The starting design is an antibody Fv against the quinol monooxygenase YgiN from Bacteroidota, possibly just one domain of it. Structures and changes in binding alike come from computation, not from measurement.

Target sequence: MKAVKVTYTVAREFAEKNNQNIQAFLEEVKAIGDHGMRYHVFLAEDGKTFTHLSIYNNDASQKRFLALKTFLTFQQQRDENLESEPRIEALNLLHTSHAVFN

Starting Fv: VH: QVQLVQSGAEVKKPGSSVKVSCKASGGSLTYYLLGWVRQAPGQGLEWVGSVILVLRLTNYARKFQGRVTITADKSSNIAYMELTSLRFEDTAVYYCARGPNPFFPRLRRRRNDDAFVWGQGTTVTVSS VL: QSALTQPPSASGSPGQSVTISCTGTYNNFRGFDYVSWYQQHAGKVPKLMIFEVSKRASGVPDRFSGSKSGNTASLTVSGLQAEDEADYYCSSYDYSEMLNVFGGGTKLTVL

In silico complex, binder last:
């Protein structure tokens, strides 16, 4: 089981497009029916700082997500509109109140 | 500027294993792709596999699947490639290389860090 | 087997231009411009010439240029000199295999 946290800030005028691009790649995740991932995106009160928390049951699930056409498109457009470098952290799942995967 | 220094030449028997090290200095491995490339005598360049430390993501070329293990230690800035069940055709020069993260390509771009930097190579000879 | 296809050889006379092609798939060339070109003289380590399709590495002369159109990247060497005789490899990232790949190499002969 693998977890990654990514935090970044985009230019304010790009924030809505960034949200739309996130919706698009999450729709692709739903369409392929892959249950080996849990993906949450949070928006800070400034309206332009995003945190992605992703959990994968294994390497194969993570690779399948990273290869999504819509996700790669999201990354390309986000990277053109960053105010600062993304912070990326690999995390260890320590405790859960409920099972992450069924 | 990052430099990659590899461990010395090795002579091995068929069926044995080799572990080659690659130490980075003057720069971090964490946000980059760290890969291994080999070249057999008179042959072209081929990728063996890679690791992206920040994503904990490791990939191996199909011809090496099951025989190769690539690891790296963030704290020591050392990467390793271990190749097992050695065959005569594994005789080659093995290079480590650090290059851009294909999933975060703009990370560190402000410093123009997208080029691959190569180690000096490690000759592995498999003979009886 | 190589995911990138290069011609096995190319040639030109001193002062001429030669273009070496590198053809891949959508997964090699989608969205990210990682195409690199390496020069290798016999018995030497490979030297990076071009990265990100068209950027010259430090110390590489202007007569080396790179471009991409669709699934084909090109290295052009203009004003050929005897020292340009070498093997040339393209490289990119294959998003389906999750791994960098090399072309098979092109032996450039200066006539």
């Amino acid at each position: 089981m693998k977890a990654v946290k990514v935090t970044y800030t985009v230019a304010r005028e790009f924030a809505e497009k960034n949200n739309q691009n996130i919706q698009a790649f999450l729709e692709e995740v739903k369409a392929i029916g892959d249950h080996g991932m849990r993906y949450h995106v949070f928006l800070a009160e400034d309206g332009k700082t995003f945190t992605h928390l992703s959990i994968y049951n294994n390497d194969a699930s993570q690779k399948r997500f990273l290869a999504l056409k819509t996700f790669l498109t999201f990354q390309q457009q986000r990277d053109e509109n960053l105010e600062s470098e993304p912070r990326i952290e690999a995390l260890n799942l320590l405790h859960t109140s409920h099972a992450v995967f069924n | 500027q990052v430099q990659l220094v590899q461990s010395g030449a090795e002579v091995k028997k068929p069926g044995s294993s080799v572990k080659v090290s690659c130490k980075a200095s003057g720069g971090s491995l964490t946000y980059y792709l760290l890969g291994w490339v080999r070249q057999a005598p008179g042959q072209g360049l081929e990728w063996v596999g890679s690791v992206i430390l920040v994503l904990r993501l490791t990939n191996y070329a199909r011809k090496f699947q099951g025989r190769v293990t690539i690891t790296a230690d963030k704290s020591s800035n050392i990467a390793y490639m271990e190749l097992t069940s050695l065959r005569f055709e594994d005789t080659a020069v093995y290079y480590c290389a650090r290059g851009p993260n294909p999933f975060f390509p703009r990370l560190r771009r402000r410093r123009n860090d997208d080029a691959f930097v190569w180690g000096q190579g490690t000759t592995v000879t498999v003979s009886s | 087997q190589s995911a990138l296809t290069q011609p096995p050889s190319a040639s030109g006379s001193p002062g001429q231009s030669v273009t070496i092609s590198c053809t891949g798939t959508y997964n090699n060339f989608r969205g990210f411009d990682y195409v690199s070109w390496y020069q290798q003289h016999a018995g030497k380590v490979p030297k990076l010439m071009i990265f990100e399709v068209s950027k010259r590495a430090s110390g590489v002369p202007d007569r080396f240029s790179g471009s991409k159109s669709g699934n084909t990247a090109s290295l052009t060497v203009s004003g050929l000199q005897a020292e340009d005789e070498a093997d040339y490899y393209c490289s990119s990232y294959d998003y389906s295999e999750m791994l960098n790949v090399f072309g098979g190499g092109t032996k450039l002969t200066v006539l």

Numbering is sequential along each chain. CDR-H2 lies against the target's Lys2, Lys63 and Ile88, CDR-H3 reaches from Leu66 to Glu85, and the light chain covers the helical patch around Ala67 and Leu72. Each step is compared with the reference, the best design so far.

## Step 1: R106Q and Y95D

Heavy-chain R106Q replaces an arginine that grazes target Asp79, and light-chain Y95D removes a ring resting on target Leu72. The variant is predicted to bind about as well as the reference, which stays.

Gln106 packs against Asp79, while Asp95 only brushes Ala67 and Leu72, and light-chain Arg30 loses its hydrogen bond to the Ala67 backbone. Gain and loss may cancel.

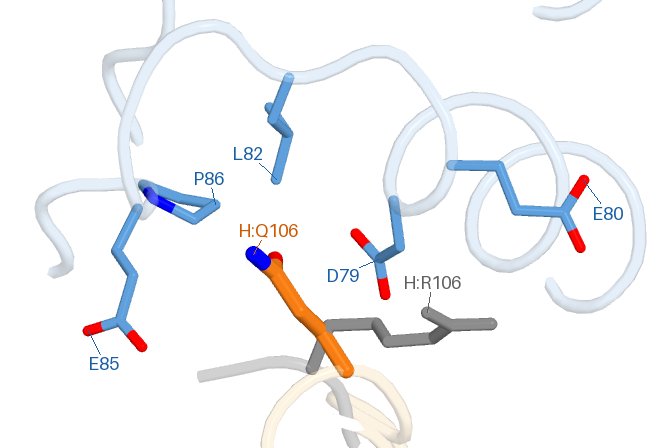
Heavy-chain R106Q near target Asp79 and Glu85, with the old side chain gray, the new one orange and target residues blue. Each close-up shows one of several predicted models, with close polar atoms joined by dashes; some don't hold up in repeat predictions, and the text doesn't count them.

## Step 2: F104L, Y95F and M98L

Heavy-chain F104L changes a contact with target Val6 and Ile88. Light-chain Y95F and M98L alter the ring on Leu72 and the methionine against Lys63, Leu66 and Ala67. This variant is modelled as the stronger binder, and it becomes the reference.

Leu104 now sits on Pro86 and Ile88, Phe95 keeps Leu72, and Leu98 keeps Lys63 and Leu66. Heavy-chain Leu57 gains Leu66, although a contact with Ile88 and hydrogen bonds to Lys63 and Ala67 disappear elsewhere. A better nonpolar fit is plausible, but no single replacement can take the credit.

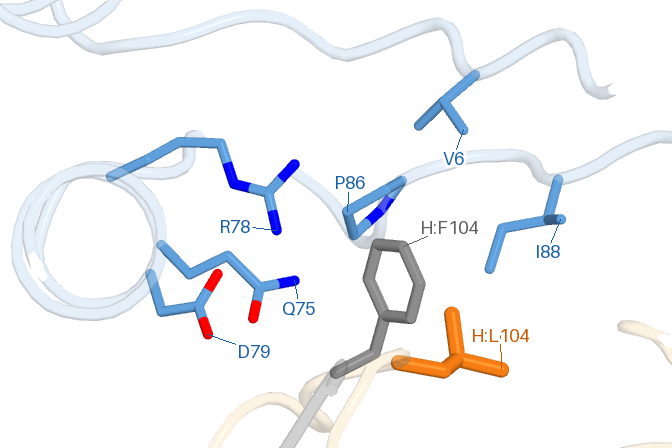
Heavy-chain F104L among target Val6, Pro86 and Ile88.

## Step 3: R56T and F95L

Heavy-chain R56T changes a residue whose backbone hydrogen-bonds to target Lys2, and light-chain F95L swaps the ring on Leu72 for a branched side chain. As a result, predicted affinity decreases, and neither is kept.

Thr56 retains the backbone bond, but Leu95 has no lasting contact. The pose shifts, and the heavy chain loses packing on Leu66 and Pro86 and a salt bridge from its Arg106 to Glu85. That shift may matter more than either local change.

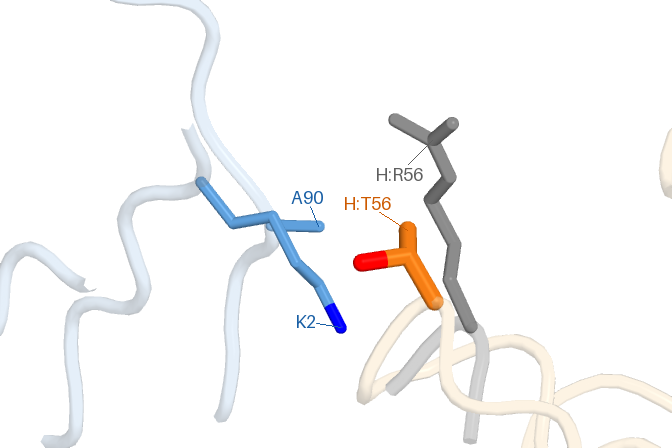
Heavy-chain R56T beside target Lys2 and Ala90.

## Step 4: D114E and A115S

Heavy-chain D114E and A115S change two CDR-H3 residues with no persistent target contact. Modelled binding resembles that of the reference, so both are set aside.

The new residues also stay clear of the target, which likely explains the tie, though heavy-chain Phe103 picks up Gln75.

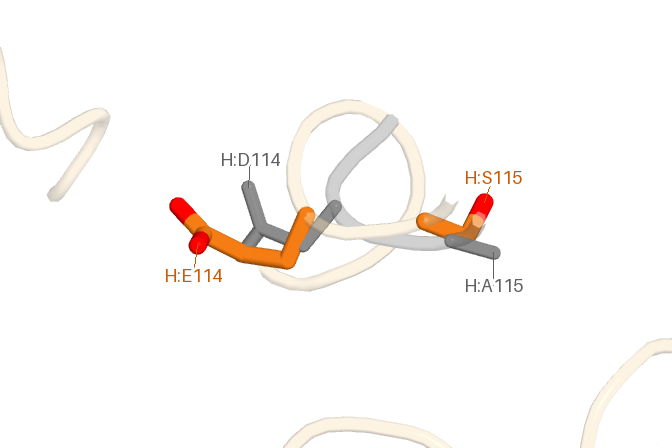
Heavy-chain D114E and A115S, with no target residue near enough to draw.

## Step 5: L55K, T58I and L104G

Heavy-chain L55K, T58I and L104G affect, respectively, packing on target Val4, a backbone hydrogen bond to Lys63, and packing on Pro86 and Ile88. With these, the Fv is expected to bind far less tightly, and the reference stands.

The variant cannot be placed reliably, so its contacts are unknown. Putting a charge beside valine and deleting a nonpolar side chain are both plausible causes.

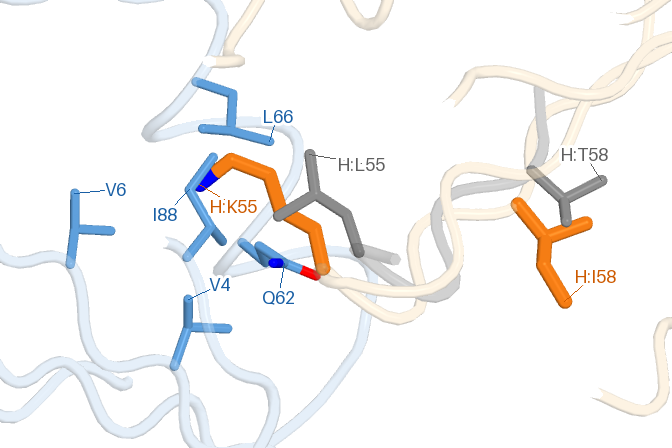
Heavy-chain L55K and T58I near target Val4, Gln62 and Leu66.

## Step 6: F103Y and Y34F

Heavy-chain F103Y adds a hydroxyl to the ring on target Leu66, and light-chain Y34F removes one from a residue that makes no regular contact. The pair leaves the Fv a stronger predicted binder, and both carry forward.

Tyr103 still rests on Leu66, Phe34 remains off the target, and heavy-chain Pro105 gains Leu82. CDR-H3 may settle better, but the contacts don't reveal which replacement helps.

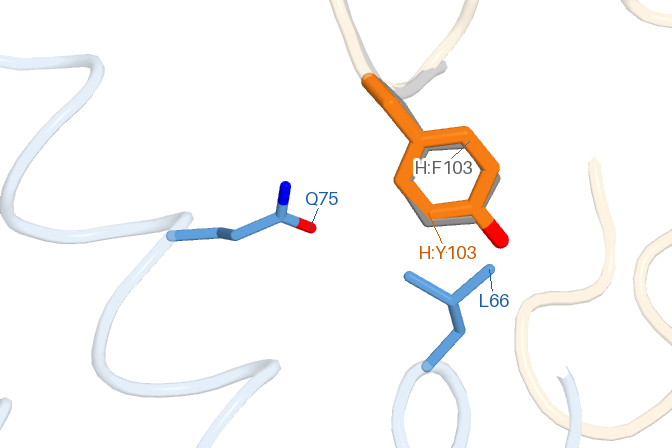
Heavy-chain F103Y beside target Leu66 and Gln75.

## Step 7: R56P and L57M

Heavy-chain R56P replaces an arginine that, besides its backbone bond to target Lys2, now packs on Ala90 and hydrogen-bonds to Asn92. Heavy-chain L57M changes its neighbour on Lys63 and Leu66. The variant is predicted to bind less avidly than the reference and is dropped.

Met57 keeps both partners, but Pro56 keeps only the Lys2 bond, and heavy-chain Leu55 loses its backbone bond to Gln62. Proline's restricted backbone may distort CDR-H2.

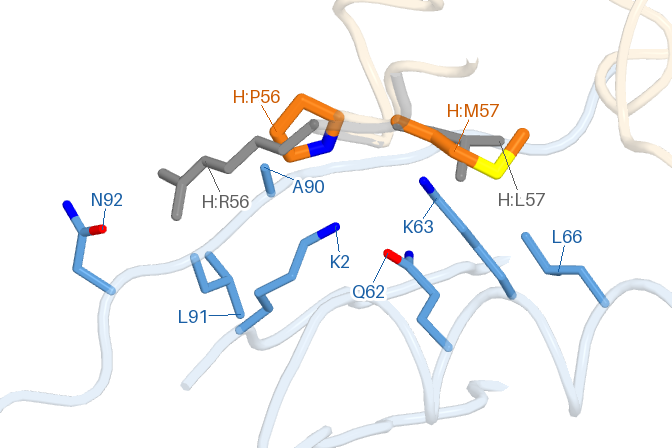
Heavy-chain R56P and L57M near target Lys2, Lys63, Leu66 and Asn92.

## Step 8: R56G, L107R and L98M

Heavy-chain R56G removes the side chain on target Ala90 and Asn92, heavy-chain L107R replaces a leucine on Ser84 and Glu85, and light-chain L98M restores methionine beside Lys63. Versus the reference, this is expected to be the weaker binder, so none is retained.

Gly56 holds the Lys2 bond, and Met98 adds Leu66 and Ala67. Arg107, however, merely skims Glu80, and heavy-chain Leu104 leaves Pro86. Lost packing on this target loop may be the cost, since arginine finds no salt bridge despite the nearby acids.

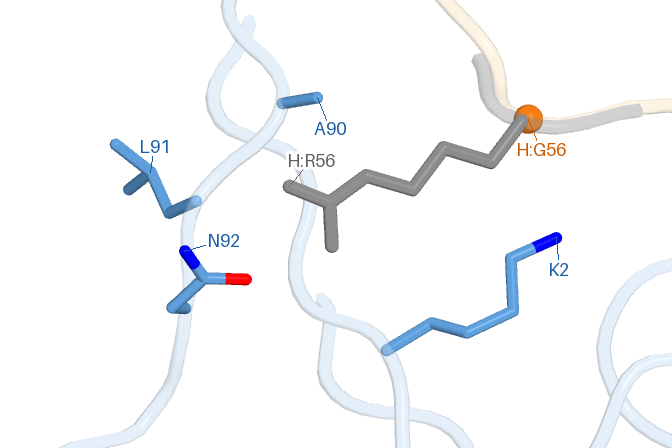
Heavy-chain R56G near target Lys2, Ala90 and Asn92.

## Step 9: R110K and F32I

Heavy-chain R110K changes a residue without a stable contact, and light-chain F32I changes one that just reaches target Gln76. Computed affinity holds, and the reference is unchanged.

Lys110 grazes Glu85 and Ile32 sits clear of the target. Both positions appear peripheral in this pose.

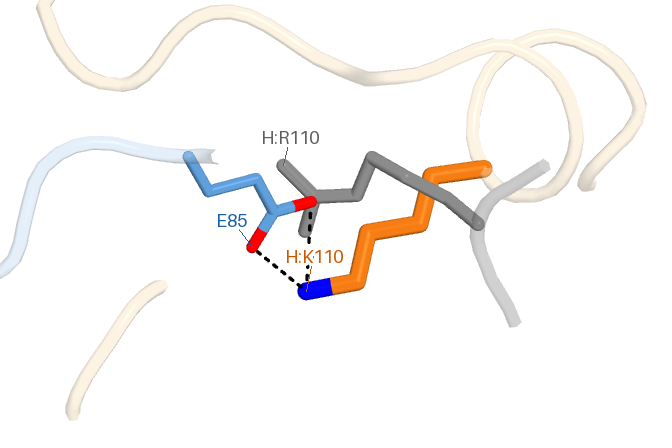
Heavy-chain R110K near target Glu85.

## Step 10: R56D and G31L

Heavy-chain R56D reverses the charge at the position contacting target Lys2, Ala90 and Asn92. Light-chain G31L enlarges a residue that brushes Gln76. Predicted binding surpasses that of the reference, and this variant takes its place.

Asp56 keeps the backbone bond and also packs against Lys2, whose positive charge may suit it, although target Asp59 is close enough to repel. Evidently the arginine's contacts are dispensable here. Leu31 makes no sustained contact, but light-chain Phe29 gains Lys69 and Leu72, so CDR-L1 may be reshaped. Heavy-chain Arg106 also packs on Glu85. Either replacement could be responsible.

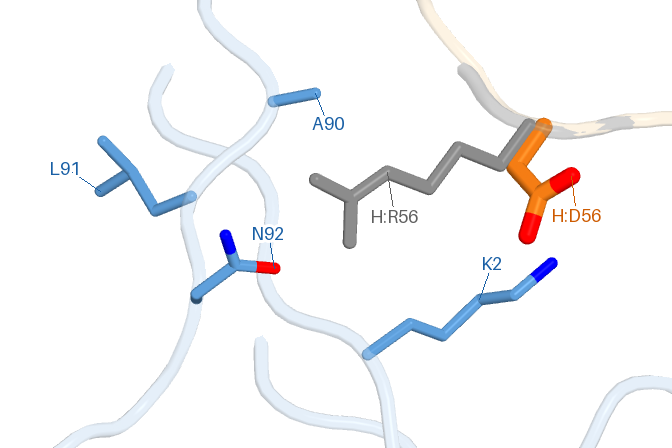
Heavy-chain R56D beside target Lys2, Ala90 and Asn92.

## Step 11: D56P and F95P

Heavy-chain D56P replaces the aspartate against target Lys2, and light-chain F95P replaces the ring on Leu72. With these, the Fv is expected to bind much less tightly, and both are discarded.

Pro95 still touches Leu72, while Pro56 retains only the backbone bond. The heavy chain loses its Gln62 hydrogen bond, as in step 7, along with Leu57's packing on Leu66 and the Glu85 salt bridge. The prolines may be straining their loops.

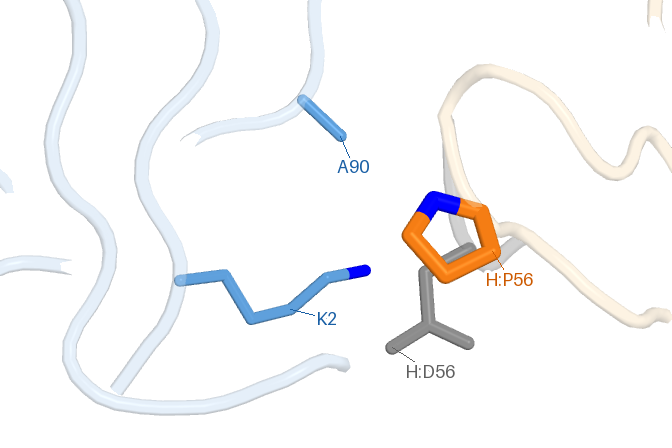
Heavy-chain D56P near target Lys2 and Ala90.

## Step 12: L104V, L107H and L98D

Heavy-chain L104V shortens the residue on target Pro86 and Ile88, and heavy-chain L107H changes the one on Leu82, Ser84 and Glu85. Light-chain L98D puts an acid where leucine meets Lys63 and Leu66. The replacements leave the Fv a far weaker predicted binder, and the reference stays.

No dependable pose emerges. Disturbing three packing leucines together is a likely cause, though their shares can't be separated.

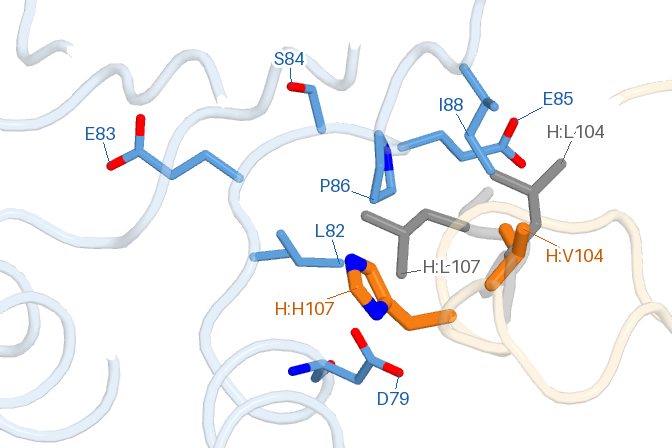
Heavy-chain L107H and L104V, laid onto the reference pose, near target Leu82, Glu85, Pro86 and Ile88.

## Step 13: L55F, P105N and F29L

Heavy-chain L55F changes the residue whose backbone bonds to target Gln62, and heavy-chain P105N changes the proline on Asp79, Leu82 and Pro86. Light-chain F29L removes the ring on Lys69, Leu72 and Thr73. The variant is predicted to bind much less avidly than the reference and is not kept.

Phe55 switches to Lys2, Val4 and Ile88, Asn105 keeps the proline's partners, and Leu29 loses its hold. New backbone bonds form to Gln75 and Gln76, but apparently don't make up for the missing ring and for heavy-chain packing lost at Lys2, Leu66 and Pro86.

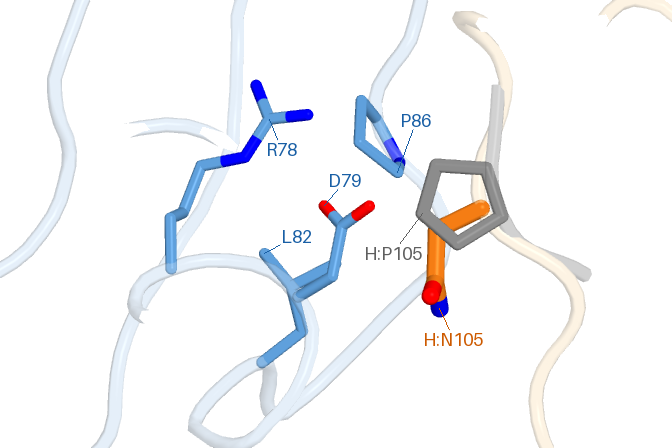
Heavy-chain P105N among target Asp79, Leu82 and Pro86.

## Step 14: D33S and L98E

Light-chain D33S changes a residue in slight contact with target Gln76, and light-chain L98E replaces the leucine on Lys63 and Leu66. Versus the reference, this is modelled as by far the weaker binder, and it is dropped.

Ser33 is out of contact. Glu98 forms a salt bridge with Lys63 but gives up Leu66, and the pose moves, costing heavy-chain packing on Leu66, Leu82 and Pro86. The charge pair seems a poor trade for that nonpolar contact.

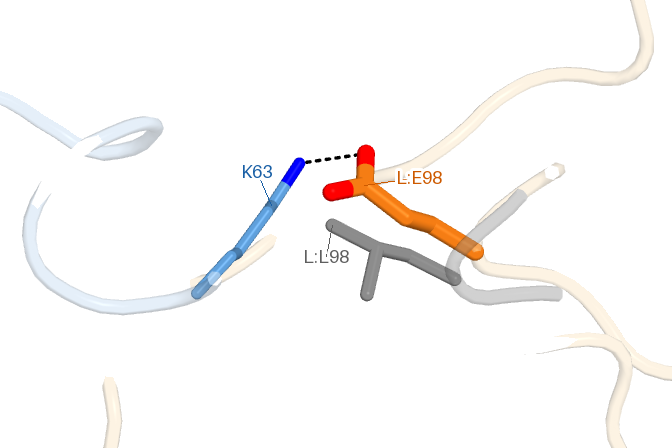
Light-chain L98E beside target Lys63, with the old binder laid onto the new pose.

## What the target wants

The best design comes from step 10 and is predicted to bind far better than the start, with a confidently modelled interface. It carries heavy-chain R56D, F103Y and F104L, and light-chain G31L, Y34F, Y95F and M98L.

Final Fv: VH: QVQLVQSGAEVKKPGSSVKVSCKASGGSLTYYLLGWVRQAPGQGLEWVGSVILVLDLTNYARKFQGRVTITADKSSNIAYMELTSLRFEDTAVYYCARGPNPYLPRLRRRRNDDAFVWGQGTTVTVSS VL: QSALTQPPSASGSPGQSVTISCTGTYNNFRLFDFVSWYQQHAGKVPKLMIFEVSKRASGVPDRFSGSKSGNTASLTVSGLQAEDEADYYCSSYDFSELLNVFGGGTKLTVL

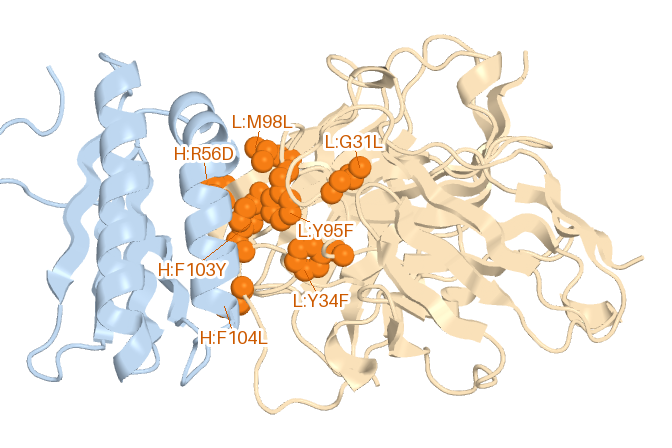
The final complex, with the target pale blue, the binder pale orange and side chains that differ from the start as orange spheres.

Replacements always came in groups, so single-position preferences are inferences. The predictions favor nonpolar cover over three target patches. Lys63 and Leu66 take heavy-chain Leu57 and light-chain Leu98, with heavy-chain Tyr103 also on Leu66. The stretch from Leu82 to Ile88 takes heavy-chain Leu104, Pro105 and Leu107. Leu72 takes the rings of light-chain Phe29 and Phe95, although an acid at light-chain 95 is tolerated in step 1.

Around these patches, the predictions favor heavy-chain Arg106 paired with Glu85, heavy-chain Asp56 against Lys2, and intact CDR-H2 backbone bonds to Lys2, Gln62 and Lys63. They argue against proline at heavy-chain 56, anything smaller than leucine at heavy-chain 104, arginine or histidine at heavy-chain 107, and acids at light-chain 98, even one that forms a salt bridge.